The target is a glyoxalase from Mycobacteriales bacterium.

Target sequence: MPTMVFPNLPVRNVAAARAFYTDLGFAINEDFSNENAVCVVVTDNVCVMAVDSEFFLSNTTKALADTKHVIGGALAIALESRAAVDKLVDAALASGGTQATPTTEMEGFYSRNFYDLDGHQWDVLHMG

Starting nanobody, numbered sequentially along the chain: QVQLQESGGGLVQAGGSLRLSCAASGSTRRLLFSGWYRQAPGKEREFVAGIVYFGLIKYADSVKGRFTISRDNAKNTVYLQMNSLKPEDTAVYYCAVTERRPNGGRGGAAENESYWGQGTQVTVSS

Structure prediction before any mutation:
Amino acid sequence: MPTMVFPNLPVRNVAAARAFYTDLGFAINEDFSNENAVCVVVTDNVCVMAVDSEFFLSNTTKALADTKHVIGGALAIALESRAAVDKLVDAALASGGTQATPTTEMEGFYSRNFYDLDGHQWDVLHMG
Amino acid sequence: QVQLQESGGGLVQAGGSLRLSCAASGSTRRLLFSGWYRQAPGKEREFVAGIVYFGLIKYADSVKGRFTISRDNAKNTVYLQMNSLKPEDTAVYYCAVTERRPNGGRGGAAENESYWGQGTQVTVSS
Repeated sequence: MPTMVFPNLPVRNVAAARAFYTDLGFAINEDFSNENAVCVVVTDNVCVMAVDSEFFLSNTTKALADTKHVIGGALAIALESRAAVDKLVDAALASGGTQATPTTEMEGFYSRNFYDLDGHQWDVLHMG
Repeated sequence: QVQLQESGGGLVQAGGSLRLSCAASGSTRRLLFSGWYRQAPGKEREFVAGIVYFGLIKYADSVKGRFTISRDNAKNTVYLQMNSLKPEDTAVYYCAVTERRPNGGRGGAAENESYWGQGTQVTVSS
């Protein structure tokens, strides 16, 4: 089995997170999804797990970060075109996400971003 | 507040190699993106190669397999190794960088900063 990465993001409402990521156009891997977590397919080898916050906390001794005020990480995804970047970010903002930082645009580089419903940051970029 | 200095250009015969350097100074922040660009006389400037802070690299189709971008974070320097040079590679080469600007940061900066070097001439004779 090839090496796979499953970034776990705590969410307040798994059903809401499922709807949000589906609206962004991501496929859901139902075999790895249940009432406590939804598996959002990003690539063949990377799936983001949106995990119920109480279930997430059962596996650590630390407190959950308050993503309204603090940030602990971000995900970056590189796409094939500026249009693909806009399609993803526009869908996120239309579905309840919010913009984290201003759009970066220069020749050969285009980067946008959003916070998802639970305050987790995604950077979405294209080079070329 | 980032200053860039390109070096390593010059005259070379077709098939030869050159290594360009772009040293950044005056900044203690991580750069979001660093890129090499070129402009031949009478033509529009074009993207050559770029590298983002986490290491993702992209090349223009015209230079794939011949050029290699790399970065030394300790020296704040980006390199472009140019092999198998062709007369069509003749141009002024520029480096440029973009600095990250958080939207929710103190001071409310709304716009990223991009900085350009002065350029270094590369001439490839047939």

All structures and binding effects described here are computed predictions, and none has been measured.

The first trial makes two mutations in the binder's CDR3, R to Y at position 101 and N to Q at position 103. Predicted affinity is essentially unchanged. Neither position keeps a lasting contact with the target, before or after, which probably explains the indifference. We keep the starting design.

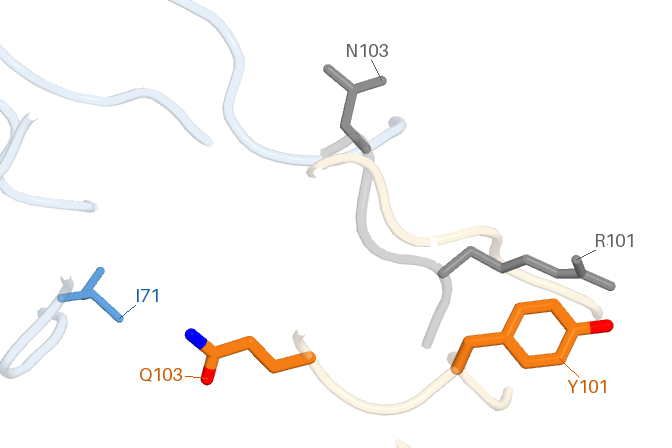
R to Y at 101 and N to Q at 103 near target I71, with the old binder laid onto the new pose, old side chains gray, new ones orange and target residues blue. Each close-up shows one of several predicted models, with close polar atoms joined by dashes; the text follows the consensus of the predictions, so the two can differ.

Next come F to L at position 33 in CDR1 and, in CDR3, A to D at position 96 and N to Y at position 112. The variant ranks far lower, and its placement on the target is uncertain. Binder F33 had rested against target M106, F109 and M127, A96 had grazed M106, and N112 had met T104. Shrinking the ring or putting a charge beside methionine could each disturb this hydrophobic patch, but we cannot separate the three mutations.

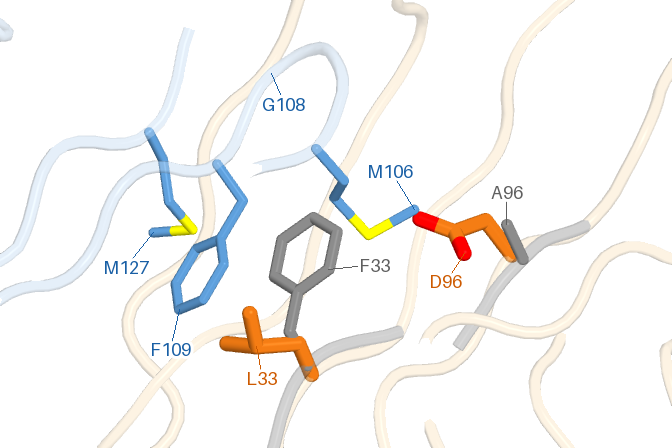
F to L at 33 and A to D at 96, laid onto the earlier pose, with target M106, G108, F109 and M127.

The third trial changes T to I at position 98, in CDR3. Predicted affinity is higher. Threonine reached only target T104, whereas isoleucine also lies against M106 and F109. Replacing a hydroxyl with a longer hydrocarbon branch plausibly suits these nonpolar neighbours. Binder S114 and W116 also pick up contacts with target M106 and E107, respectively. This becomes the best design so far.

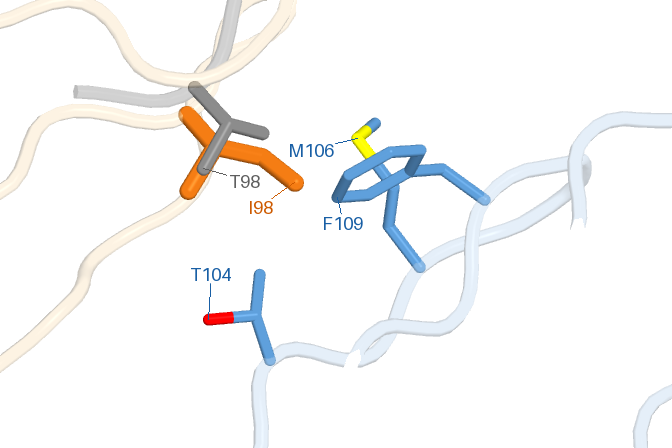
T to I at 98, with target T104, M106 and F109.

Onto that go L to E at position 32 and F to Y at position 33 in CDR1, I to T at position 57 in CDR2, and A to V at position 110 in CDR3. The result is predicted to bind more tightly. Where leucine only brushed target T104, binder E32 hydrogen-bonds to it and leans on F109. Y33 preserves the aromatic contacts, T57 stays at the fringe of target M127, and V110 settles against target T101 and P102. The credit belongs to the group, and all four carry forward.

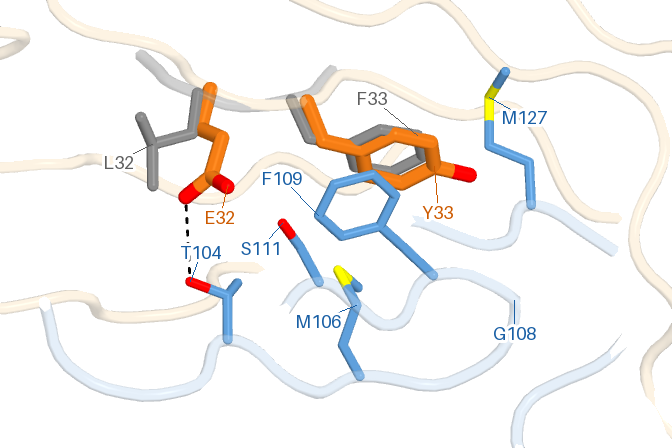
F to Y at 33 and L to E at 32, with target T104, M106, F109, S111 and M127.

Trial five takes Y to F at position 53 in CDR2 and S to Y at position 114 in CDR3. It ranks lower. Binder Y114 adds a hydrogen bond to the backbone of target E105, but position 53 gives up its light touch on target D123. Binder K58 also loses its bond to the M127 backbone, and W116 leaves E107. Those losses may outweigh the new bond, and we keep neither mutation.

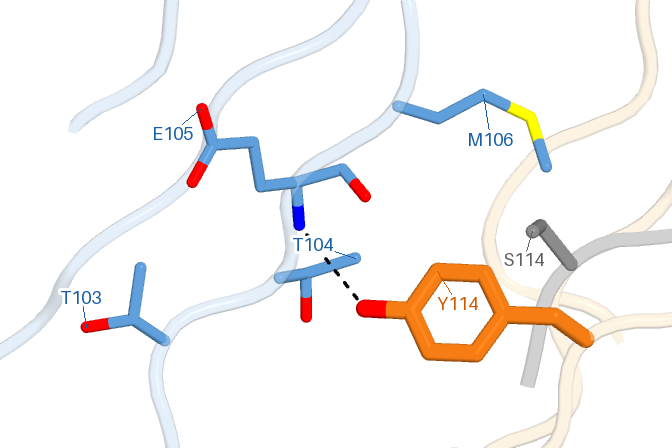
S to Y at 114, with target T103, T104, E105 and M106.

Now we try S to I at position 114 alone. Predicted affinity is lower than for the best design so far. Isoleucine meets target M106, as serine did, while binder E32 loses its hold on T104 and W116 loses E107. In this setting, the branched side chain seems to unsettle other contacts without reaching a new partner. Serine stays.

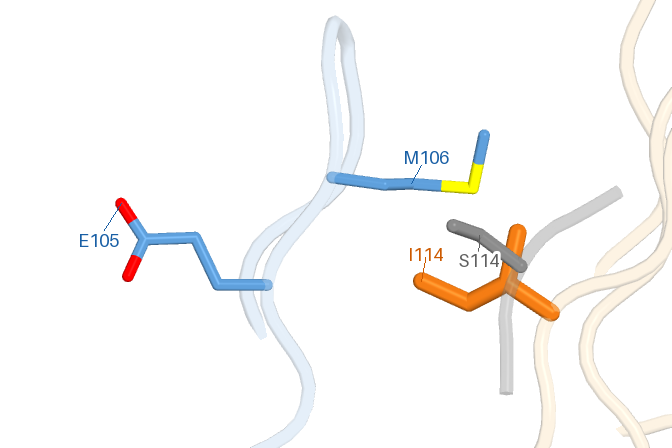
S to I at 114, with target E105 and M106.

The next mutation is R to L at position 100, in CDR3. This design is predicted to bind more weakly. Arginine was hydrogen-bonded to target T101, a bond that leucine cannot make. Elsewhere, binder Y53 gains a bond to D123, but K58 loses its bond to the M127 backbone, and S114 and W116 lose contacts. The cost may lie in those wider changes as much as at position 100. We set it aside.

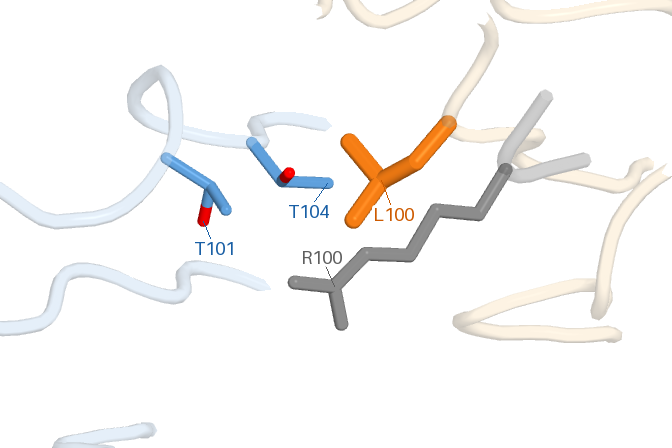
R to L at 100, with target T101 and T104.

Trial eight combines G to P at position 50 and F to I at position 54, both in CDR2, with S to A at position 114. Predicted affinity is much lower. The binder shifts on the target. Its F54 ring had covered target A76 and L125, which isoleucine hardly reaches; A114 lets go of M106; and P50 only skims G108 and M127. The salt bridge from binder R45 to target E107 also breaks. Smaller side chains and a constrained backbone could both contribute, and none of this is kept.

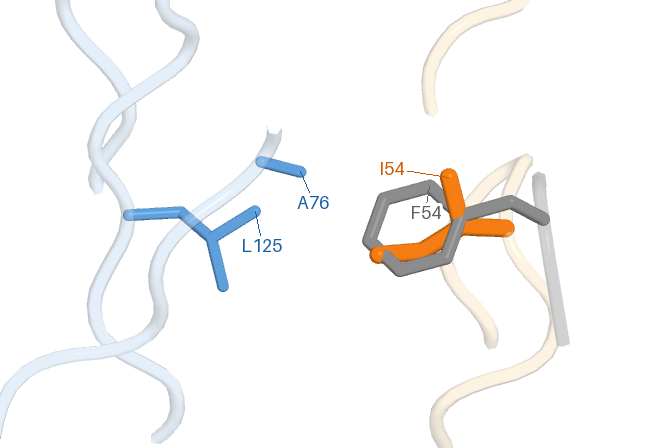
F to I at 54, with target A76 and L125.

We move to K to S at position 58 in CDR2, with R to P at position 106 and N to A at position 112 in CDR3. The design ranks higher. Binder S58 still touches target M127 but lacks lysine's backbone bond, A112 gives up a bond to T104, and P106 stays clear of the target. The R45 salt bridge goes too. In exchange, framework residue F47 lies against target E107 and G108 and bonds to E107 through its own backbone. A closer framework fit may be the benefit. This is now the best design so far.

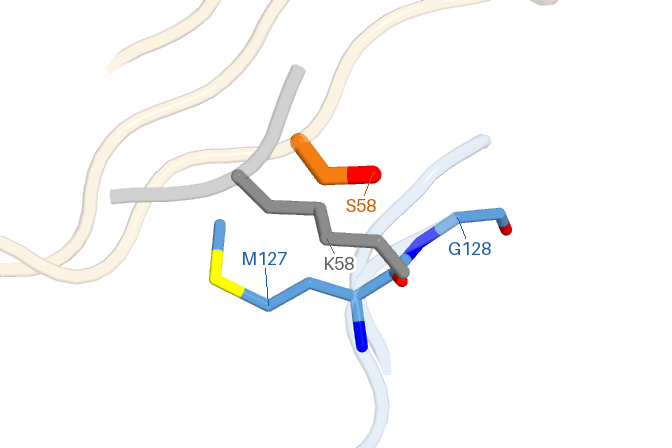
K to S at 58, with target M127 and G128.

Trial ten changes only G to I at position 50. It ranks far lower, with no reliable binding arrangement predicted. The binder's glycine sat just within reach of target M127, so there is probably little room here for a bulky side chain. Glycine remains.

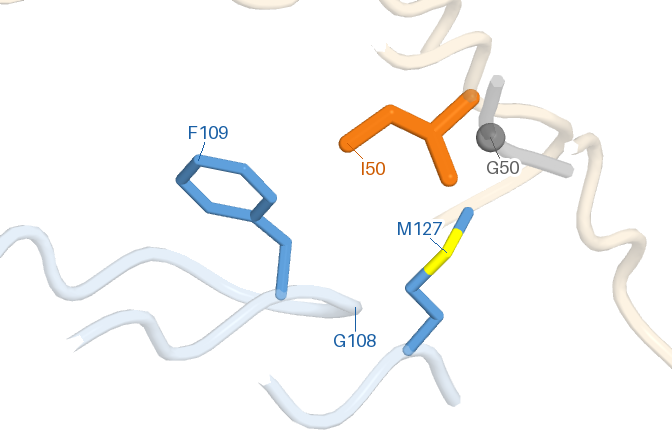
G to I at 50, with target G108, F109 and M127.

Next we have E to L at position 32, S to N at position 58 and I to V at position 98. The variant is predicted to bind much more weakly. In the best design so far, binder E32 hydrogen-bonds to target T104 and S111, and leucine can do neither. The shorter V98 no longer reaches target F109. N58 gains a bond to the M127 backbone, apparently too little to compensate, and all three are dropped.

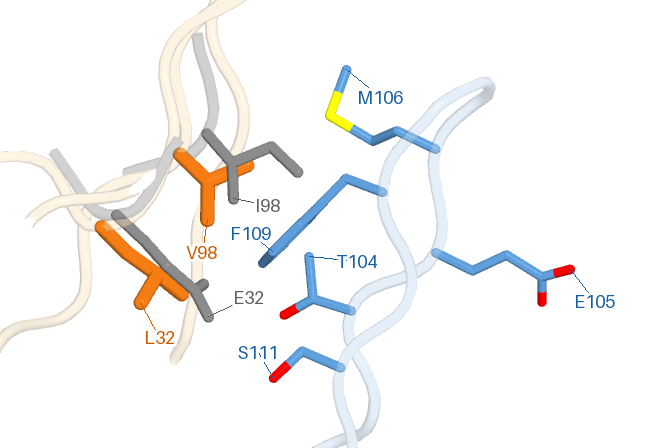
I to V at 98 and E to L at 32, with target T104, M106, F109 and S111.

Trial twelve pairs V to D at position 52, in CDR2, with A to G at position 96. Its rank is about the same. Binder D52 keeps valine's contacts with target F109 and M127, G96 draws back from M106, and I98 gains E105. We might expect a charge beside hydrophobic residues to be costly, and the contacts do not explain the tolerance. The best design so far stands.

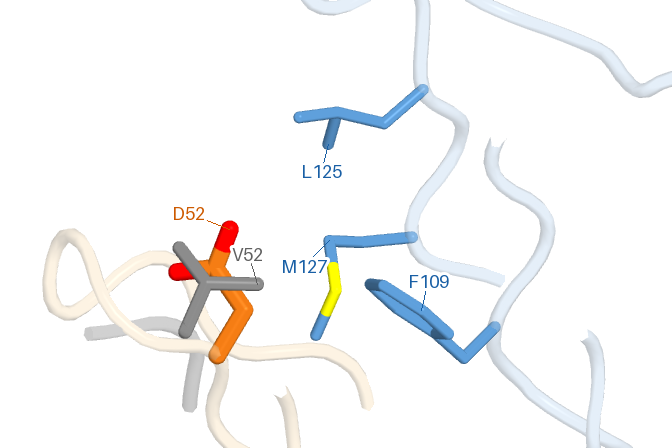
V to D at 52, with target F109, L125 and M127.

Then come Y to K at position 33, G to I at position 50 and V to I at position 52. Predicted affinity is far lower, and the binder cannot be placed with confidence. Lysine replaces the ring that met target M106, F109 and M127, while position 52 grows beside the same patch. But I50 alone already had this effect, so we learn little about the other two. None is retained.

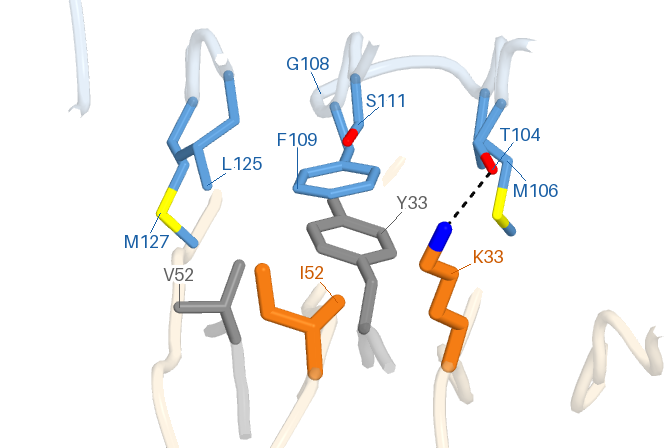
Y to K at 33 and V to I at 52, with target M106, F109, L125 and M127.

Trial fourteen introduces G to D at position 50 and S to R at position 58. This pair ranks much lower. Binder R58 bonds to the backbone of target G108 and M127, and the R45 salt bridge returns. Yet binder Y37 and F47 lose their hydrogen bonds with E107, and Y33 leaves M127. Crowding at position 50 would fit the proline and isoleucine variants too, although arginine may share the blame. We keep G50 and S58.

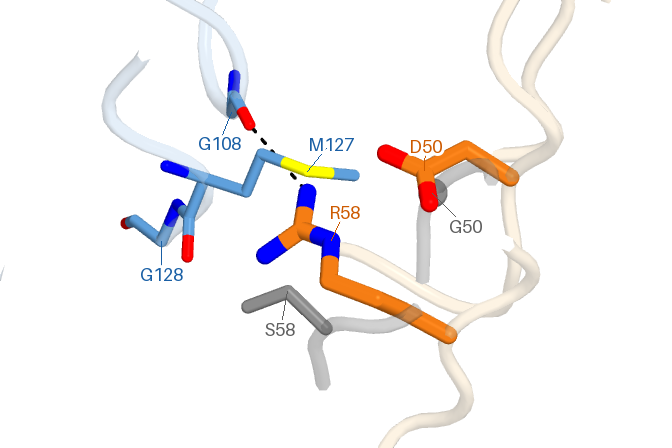
S to R at 58 and G to D at 50, with target G108, M127 and G128.

Now take L to R at position 56, in CDR2. Predicted affinity is lower. Arginine keeps contact with target M127 and extends to A78, but finds no hydrogen bond or salt bridge, and binder Y33 again loses M127. Leucine appears the better match for this nonpolar surface, and it stays.

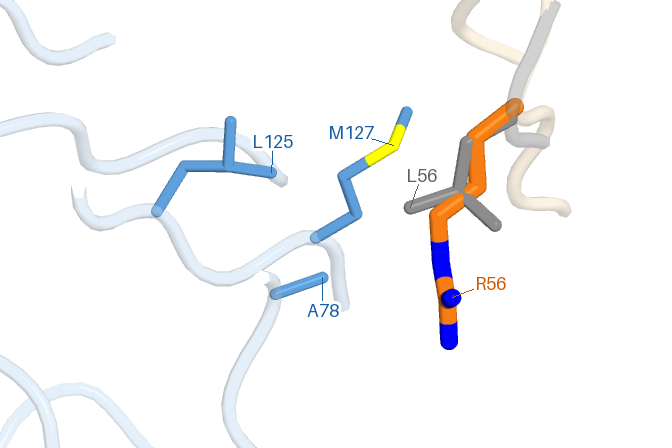
L to R at 56, with target A78, L125 and M127.

Trial sixteen makes R to L at position 100 and N to I at position 103. The design is predicted to bind more tightly. Leucine gives up arginine's hydrogen bonds to target T101, T104 and the P102 backbone, and I103 has no lasting target contact. Binder V110 does gain target P102, but the contacts hardly explain the result. Since L100 ranked lower earlier, its effect may depend on the surrounding sequence. Both mutations carry forward.

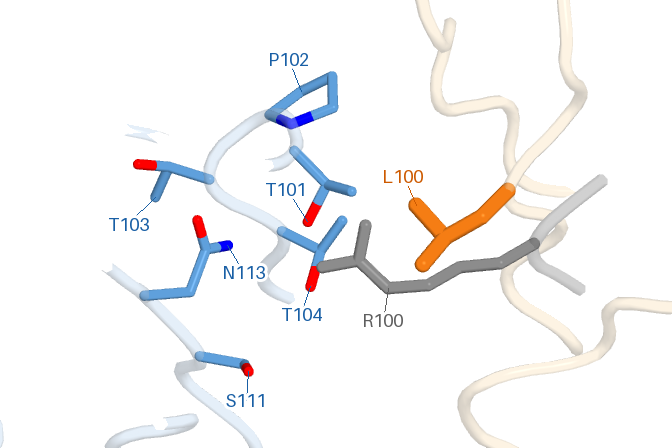
R to L at 100, with target T101, P102, T104 and S111.

We follow with R to G at position 30 in CDR1, and P to R at position 102 and S to I at position 114 in CDR3. Predicted affinity is higher. Binder positions 30 and 102 remain away from the target. I114 now sits against target M106, which serine was only grazing, and binder S58 gains a bond to the G108 backbone. Isoleucine may fill space that serine had left open, though it ranked lower on its own earlier and is not isolated here. All three are kept.

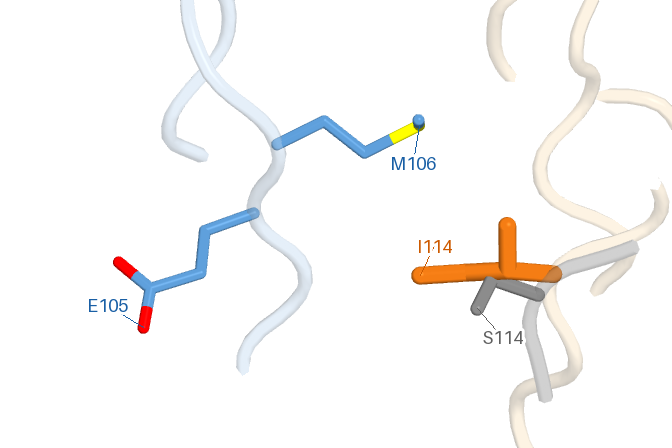
S to I at 114, with target E105 and M106.

That design is the best overall. It ranks far higher than the start, and its interface is predicted with confidence.

Final sequence: QVQLQESGGGLVQAGGSLRLSCAASGSTRGLEYSGWYRQAPGKEREFVAGIVYFGLTSYADSVKGRFTISRDNAKNTVYLQMNSLKPEDTAVYYCAVIELRRIGGPGGAVEAEIYWGQGTQVTVSS

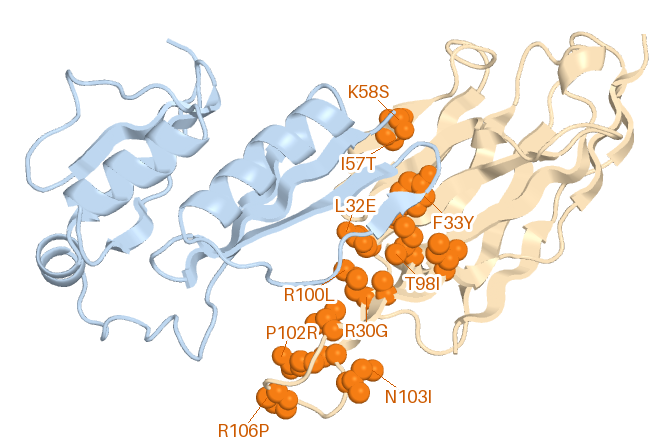
The final complex, with the target pale blue, the binder pale orange and side chains that differ from the start as orange spheres.

So what does this target want? The predictions favor hydrophobic cover over target M106, F109 and M127. Binder I98 has the clearest support, joined by an aromatic ring at 33 and leucine at 56, with A96, V52, I114 and W116 around them. At the edges, F54 covers target A76 and L125, and V110 meets T101 and P102. The favored polar contacts run from binder E32 to target T104 and S111, from framework Y37 and F47 to E107, and from a small serine at 58 to the G108 backbone.

The predictions argue against replacing the binder's glycine at 50 or putting arginine at 56 and, less directly, against giving up the rings at 33 and 54. Leucine at 100 and isoleucine at 114 are favored only in some sequence contexts. And an extra hydrogen bond is no sure gain in predicted affinity when established contacts are lost along with it.